# Fitting a nanobody to an ArsR family regulator

How do you grip a surface that is greasy in one spot and charged in the next? This site on the ArsR family transcriptional regulator from Thermotomaculum hydrothermale posed that problem. Its helices and loops put nonpolar side chains near acidic and basic ones, and covering such a mixture means replacing the water that its polar groups lose.

Target sequence: MYNQFIKNKVKVMSELNWIRAKEFAKIAKVFSTPLRVYIVGLLEKREYSVGELAETLGIKMPTLSKHLSILRDEGIVKVRKDAQTSYYSCECTCLSTFHSCAISIAKKSLEERKKISEI

Starting nanobody: QVQLQESGGGLVQAGGSLRLSCAASGSSYKPIPMGWYRQAPGKQRELVAAIDRLGSANYANSVKGRFTISRDNAANTVYLQMNSLKPEDTAVYYCNVKRFNDDGYLEQYWGQGTQVTVSS

The two are predicted to dock like this:
Amino acid sequence: MYNQFIKNKVKVMSELNWIRAKEFAKIAKVFSTPLRVYIVGLLEKREYSVGELAETLGIKMPTLSKHLSILRDEGIVKVRKDAQTSYYSCECTCLSTFHSCAISIAKKSLEERKKISEI
Amino acid sequence: QVQLQESGGGLVQAGGSLRLSCAASGSSYKPIPMGWYRQAPGKQRELVAAIDRLGSANYANSVKGRFTISRDNAANTVYLQMNSLKPEDTAVYYCNVKRFNDDGYLEQYWGQGTQVTVSS
Repeated sequence: MYNQFIKNKVKVMSELNWIRAKEFAKIAKVFSTPLRVYIVGLLEKREYSVGELAETLGIKMPTLSKHLSILRDEGIVKVRKDAQTSYYSCECTCLSTFHSCAISIAKKSLEERKKISEI
Repeated sequence: QVQLQESGGGLVQAGGSLRLSCAASGSSYKPIPMGWYRQAPGKQRELVAAIDRLGSANYANSVKGRFTISRDNAANTVYLQMNSLKPEDTAVYYCNVKRFNDDGYLEQYWGQGTQVTVSS
């Protein structure tokens, strides 16, 4: 009885951890593309029209639409339509913490490489 | 695919001024962040100034208050106004352009460089 209860709890936790790892990997894959990281960084600050985003980023509308669709399909950004204009915003405001952590890691690694090249 | 044409370098006396230009061509993409780097003999290439599409500028500490970066989006051209030049500003100045490709990765392009020489 006791050993079977512990085994069942471990099995449930293992399945939950696998599901969480799979969902995290999907989100991380979206952010493996620098443009999408930059888009989300803009949208965390305020809402943008598609035209404003394209102008700010200096990219073609089809390219922007492709990346916005990927972000929207994963629930990272949302769109509202006002007449013939689409406006994008971020669904979650906590992504700035993730960006700060990633940047801190990158800076630390760069400083270590710079230190090595000076030897 | 993107070609950069730098101009405006030369010889100038200390305290003088120069204006560098960098025109981007060979691309149908809209203008993207542009910047200026410099490299003096025996030194590493360093950032001088950069400007984004919205006009937000960033400067190296050694040039703040003396240099001004600006851009003309219609002409795909960036400018560097260099005032109060010092002999320490002597270097080859390079234009750099960064842009996102269709897959969302950065590509960068460099100009051939223009010599700036400041005599005392």

Residues are numbered sequentially along each chain, without an antibody scheme. Initially, the binder's CDR1 loop met target Glu55, Gly58 and Lys60, while CDR2 met Glu55 and Thr56. CDR3 covered the target's Pro34, Leu35 and Tyr38 and reached its Thr63, Lys66 and His67.

Every structure and binding change here was computed, not measured. Each round mutated the baseline, the best design so far, and only improvements were carried forward.

Round 1. Y29W and F100T changed two binder aromatics: Tyr29, which rested on target Lys60, and Phe100, which covered target Pro34, Leu35 and Tyr38. Together they produced a loss in predicted binding. No reliable pose emerged. Threonine may have been too small for the nonpolar patch, or tryptophan too bulky beside Lys60.

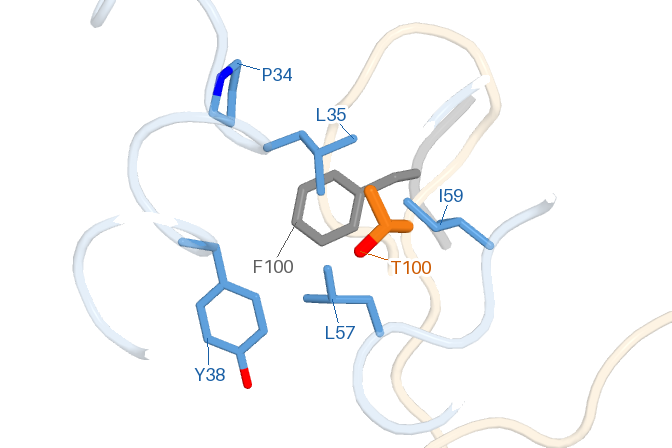
F100T, with the old side chain in gray, the new one in orange, and target Pro34, Leu35, Tyr38, Leu57 and Ile59 in blue. In every panel, a dashed line is a polar contact in that particular model; the text counts only contacts that most of the models share.

Round 2. L54D put a carboxylate where binder Leu54 had leaned on target Thr56. With it in place, the binder roughly matched the baseline in predicted binding. Asp54 found no stable partner, suggesting that the leucine's contact had been worth little.

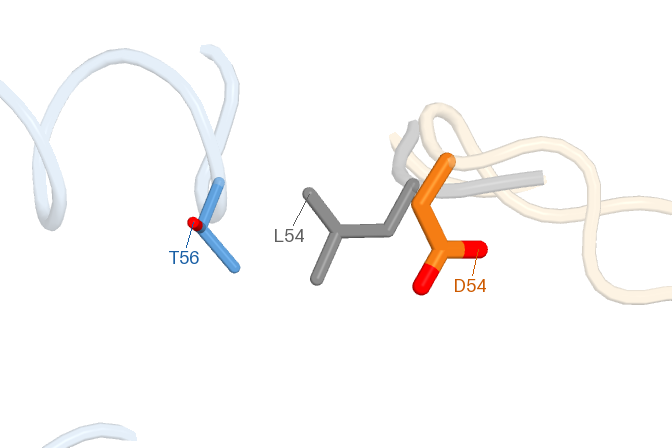
L54D beside target Thr56.

Round 3. S28E replaced a binder serine with no lasting target contact, and Y29H replaced the tyrosine on target Lys60. Next to the baseline, this variant was predicted to bind better, and both mutations were kept. Glu28 formed a salt bridge with Lys60, while His29 nestled against target Ile59, Lys60 and Thr63 and hydrogen-bonded to the Lys60 backbone. Binder Lys30 also gained a backbone hydrogen bond with target Gly58. Charge pairing and a snugger ring may both have helped.

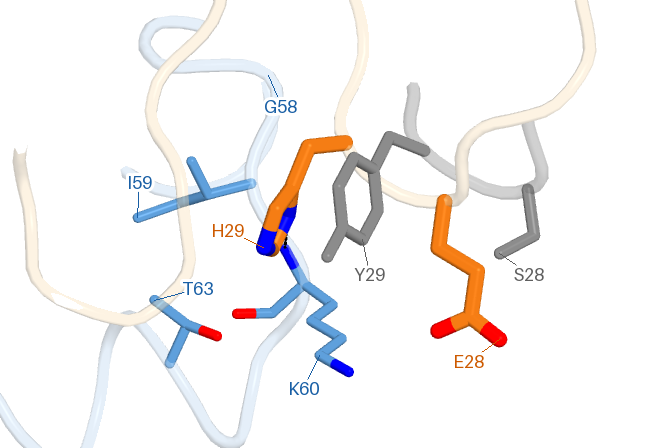
S28E and Y29H with target Gly58, Ile59, Lys60 and Thr63.

Round 4. E28R and D103T replaced the binder acids that paired with target Lys60 and Lys66, respectively. Introduced into the baseline, they lowered predicted binding. The pose was uncertain, but putting arginine near a lysine plausibly turned attraction into repulsion.

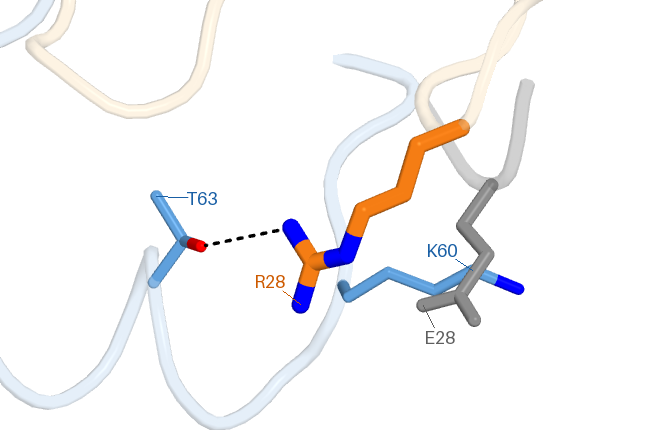
E28R near target Lys60 and Thr63.

Round 5. F100V and Y105L swapped two binder rings for aliphatic side chains. Phe100 had covered target Pro34, Leu35 and Tyr38, and Tyr105 had touched Pro34. The modelled binder fell far short of the baseline and could not be placed reliably. Valine probably lacked the reach to span that patch, though Y105L may have contributed.

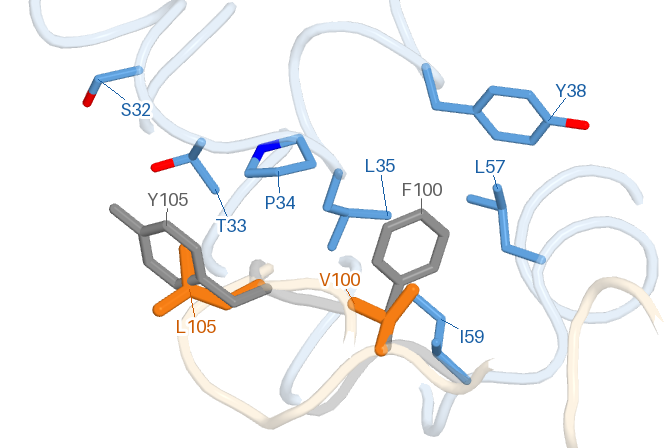
F100V and Y105L with target residues including Pro34, Leu35 and Tyr38.

Round 6. E28S changed the binder's salt-bridge partner for target Lys60, and K30R changed the lysine lying against target Gly58. The variant was predicted to bind worse than the baseline. Arg30 preserved the Gly58 contacts, and Ser28 still touched Lys60 but without a charge, making the missing salt bridge the likelier cause.

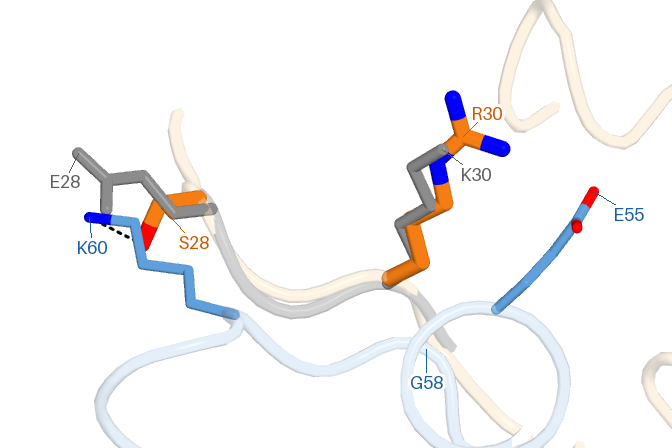
E28S and K30R with target Glu55, Gly58 and Lys60.

Round 7. D103E lengthened the binder acid that paired with target Lys66. It produced essentially no change in computed binding and was not kept. Glu103 only grazed target Thr33, Lys66 and His67, and binder Arg53 came away from target Gly58. The Lys66 salt bridge therefore looked dispensable.

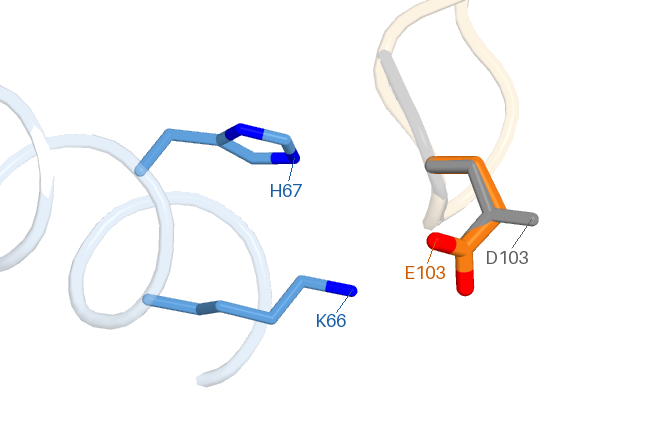
D103E beside target Lys66 and His67.

Round 8. R53Y replaced a binder arginine that held target Glu55 by a salt bridge and a hydrogen bond and touched Gly58. G104S altered a glycine bonded backbone to backbone with target Leu35. With both in place, the binder badly underperformed the baseline in the prediction, and its position was unclear. Losing the charge pair or crowding the backbone contact could each explain this.

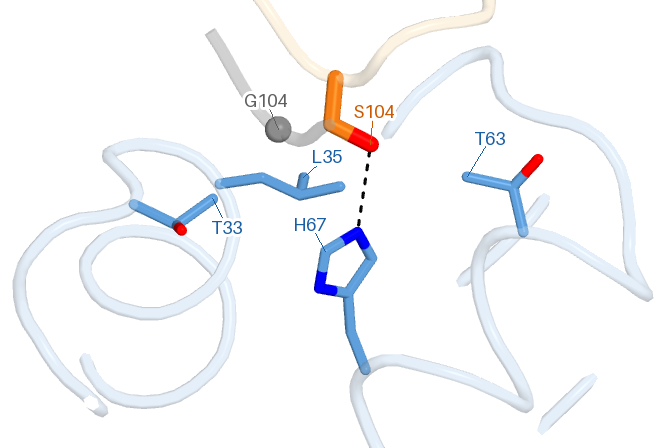
G104S among target Thr33, Leu35, Thr63 and His67.

Round 9. H29Q changed the binder histidine against target Ile59, Lys60 and Thr63, while G104K changed the glycine bonded to target Leu35. Predicted binding was far worse than the baseline's, with no dependable pose. As in round 8, position 104 may have lacked room for a side chain, although it was never mutated alone.

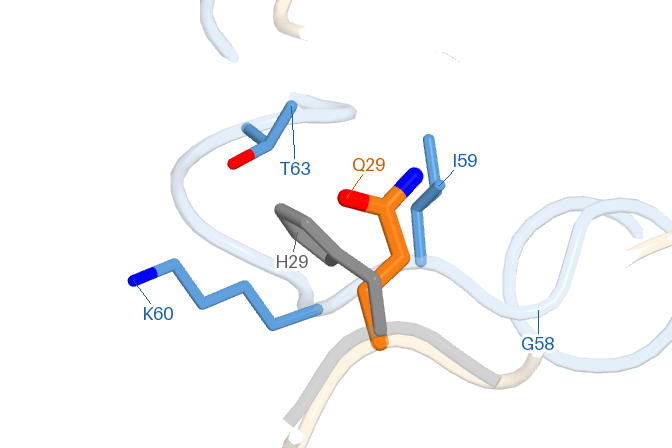
H29Q, laid onto the earlier design's pose, with target Gly58, Ile59, Lys60 and Thr63.

Round 10. I32D added a charge where binder Ile32 touched target Leu57. D102N removed one from Asp102, which hydrogen-bonded to target Thr63 and, through its backbone, to Lys66 and His67. The pair reduced predicted binding and left the pose unresolved. An acid against leucine was probably costly, and asparagine may have been an imperfect substitute for aspartate.

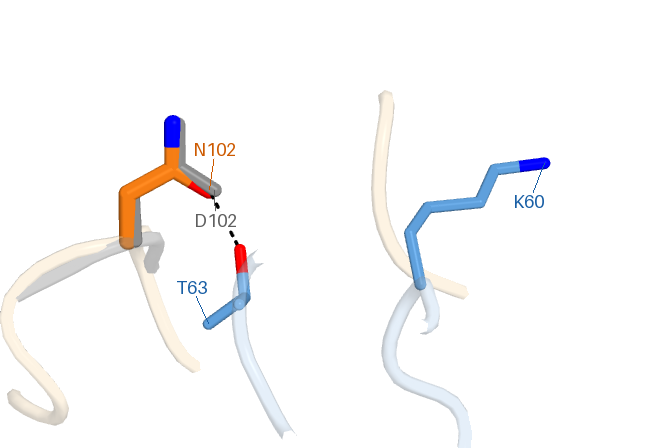
D102N near target Lys60 and Thr63.

Round 11. E28N and F100S put neutral polar side chains in place of the binder's acid at target Lys60 and its ring on target Pro34, Leu35 and Tyr38. The modelled binder trailed the baseline by a wide margin. No trustworthy structure resulted, but serine would be a poor cover for a nonpolar patch, and asparagine cannot form a salt bridge.

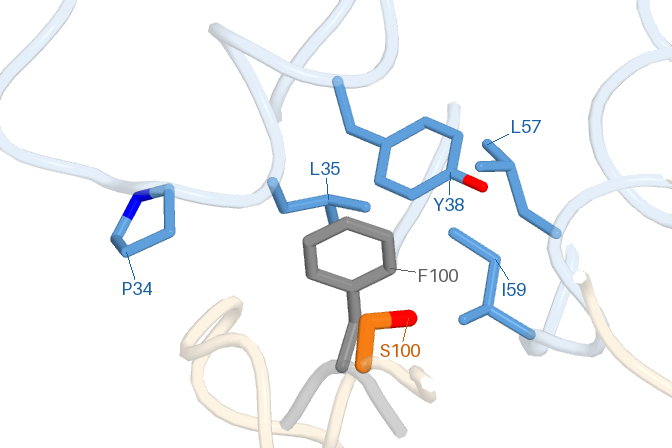
F100S with target Pro34, Leu35, Tyr38, Leu57 and Ile59.

Round 12. E28S again removed the binder acid facing target Lys60, while D102W replaced the aspartate bonded to target Thr63, Lys66 and His67. This variant was predicted to bind far worse, and it had no convincing pose. The drop exceeded that of round 6, which shared E28S, suggesting that tryptophan fitted this polar spot poorly.

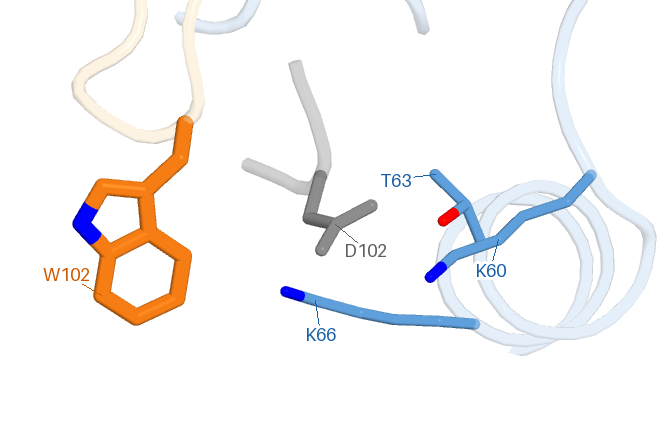
D102W, laid onto the earlier design's pose, with target Lys60, Thr63 and Lys66.

Round 13. I32V trimmed the binder side chain on target Leu57, and Y105G removed the ring on target Pro34. They produced a gain in predicted binding and joined the baseline. Val32 still reached Leu57, Gly105 merely brushed target Thr33 and Pro34, and binder Lys30 and Arg53 stopped packing against target Gly58. These contacts did not explain the gain, though glycine may have let CDR3 settle more comfortably.

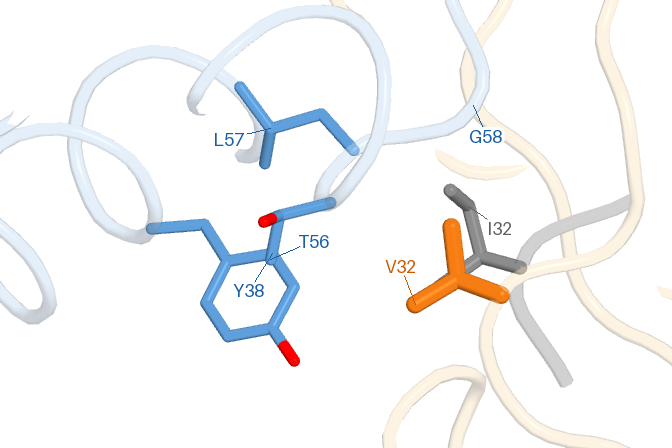
I32V with target Tyr38, Thr56, Leu57 and Gly58.

Round 14. L54R and R99I changed two binder residues that had no consistent target contact in this baseline. With them, the binder was predicted to outperform it, so both stayed. Arg54 formed a salt bridge with target Glu52 and both touched and hydrogen-bonded to Thr56, despite the target's positive Arg46 nearby. Ile99 found no partner. Binder Lys30 and Arg53 regained their packing against target Gly58, while Glu28 lost its salt bridge. Arginine's reach offered a plausible explanation, but R99I could have acted indirectly.

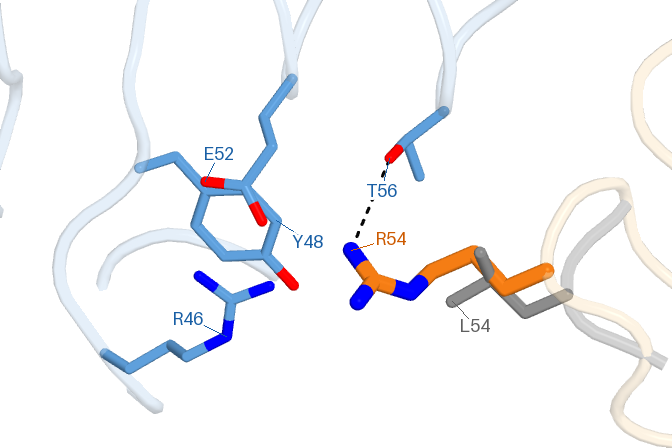
L54R among target Arg46, Tyr48, Glu52 and Thr56.

Round 15. R53N shortened the binder arginine that paired with target Glu55 and touched Gly58, and G105V enlarged the glycine skimming target Thr33 and Pro34. Next to the baseline, the variant was expected to bind far worse. Asn53 hydrogen-bonded to the backbones of target Glu55 and Thr56 but offered no salt bridge, and Val105 hardly met Pro34. The lost charge pair was the clearest suspect, though valine may also have strained the loop.

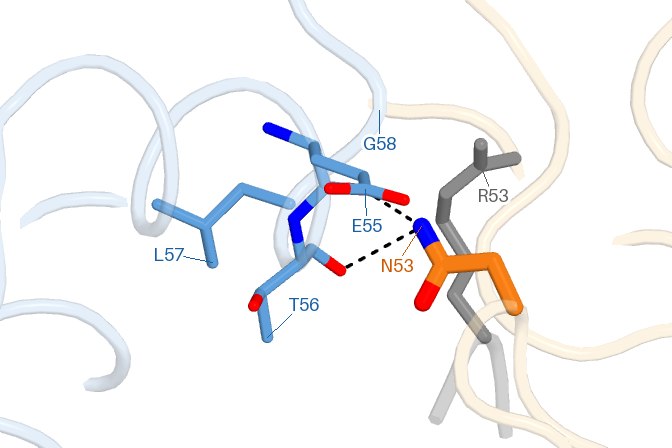
R53N beside target Glu55, Thr56, Leu57 and Gly58.

Round 16. F100V shrank the binder ring that now covered target Pro34, Leu35, Tyr38 and Ile59, while D102H replaced the acid bonded to target Thr63, Lys66 and His67. They caused a large loss in computed binding. No pose could be trusted, but CDR3 had probably lost both nonpolar and polar support.

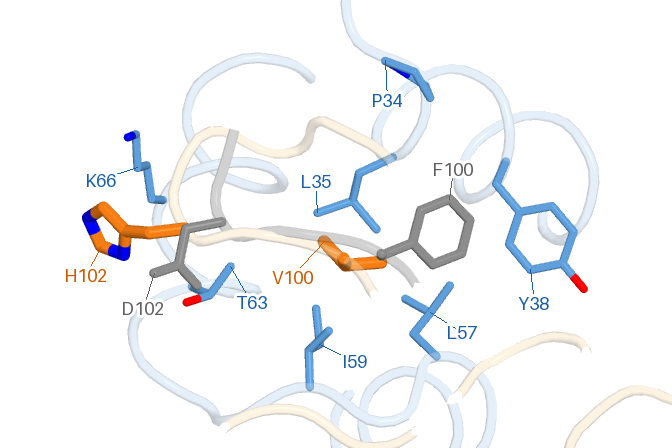
F100V and D102H with target residues including Pro34, Leu35, Tyr38, Thr63 and Lys66.

Round 17. P33T replaced a binder proline that made no sustained contact with the target. With threonine there, the binder beat the baseline in predicted binding, and the mutation was kept. Binder Thr33 had no regular target partner either, so the benefit was presumably indirect, perhaps from freeing the CDR1 backbone.

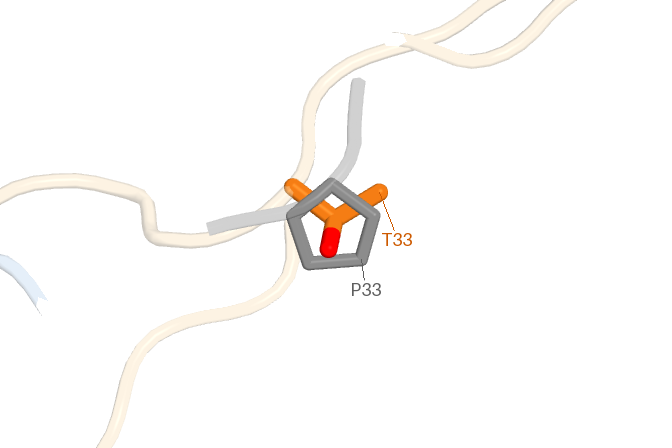
P33T, with no target residue close enough to be drawn.

The round 17 design was the best overall, with far better predicted binding than the start. It carried S28E, Y29H, I32V, P33T, L54R, R99I and Y105G, and its interface was modelled with confidence.

Final nanobody: QVQLQESGGGLVQAGGSLRLSCAASGSEHKPVTMGWYRQAPGKQRELVAAIDRRGSANYANSVKGRFTISRDNAANTVYLQMNSLKPEDTAVYYCNVKIFNDDGGLEQYWGQGTQVTVSS

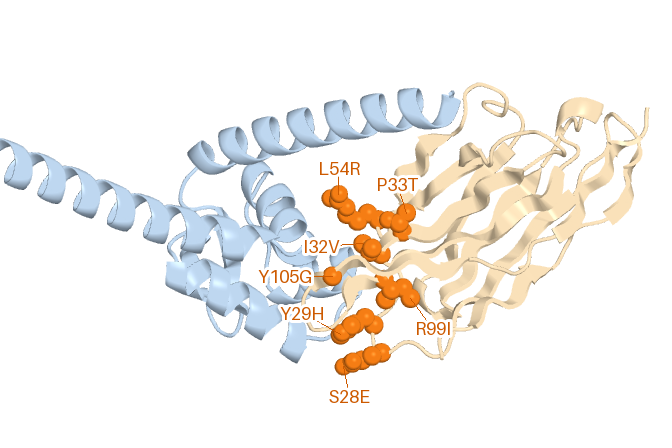
The final complex, with the target in pale blue, the binder in pale orange and side chains that differ from the start as orange spheres.

What did this target want? In CDR3, the predictions favored a large nonpolar ring, Phe100, over target Pro34, Leu35, Tyr38 and Ile59, with binder Leu106 also touching Pro34. They favored a small acid, Asp102, by target Thr63, and Gly104 against the target's Leu35 backbone. In CDR2, the preferred residues were long and positive: Arg53 paired with target Glu55, while Arg54 ended up against target Thr56 and hydrogen-bonded to Tyr48. In CDR1, the favored arrangement put Glu28 and His29 around target Lys60, the Lys30 backbone on target Gly58, and nonpolar Val32 on target Leu57. Glycine at binder position 105 and threonine at 33 were favored despite little or no contact.

The predictions argued against shrinking binder Phe100, enlarging Asp102 or Gly104, removing the charge from Glu28 or Arg53, and placing an acid at position 32. Each of those warnings came from paired mutations, so the blame assigned to any one position remained an inference.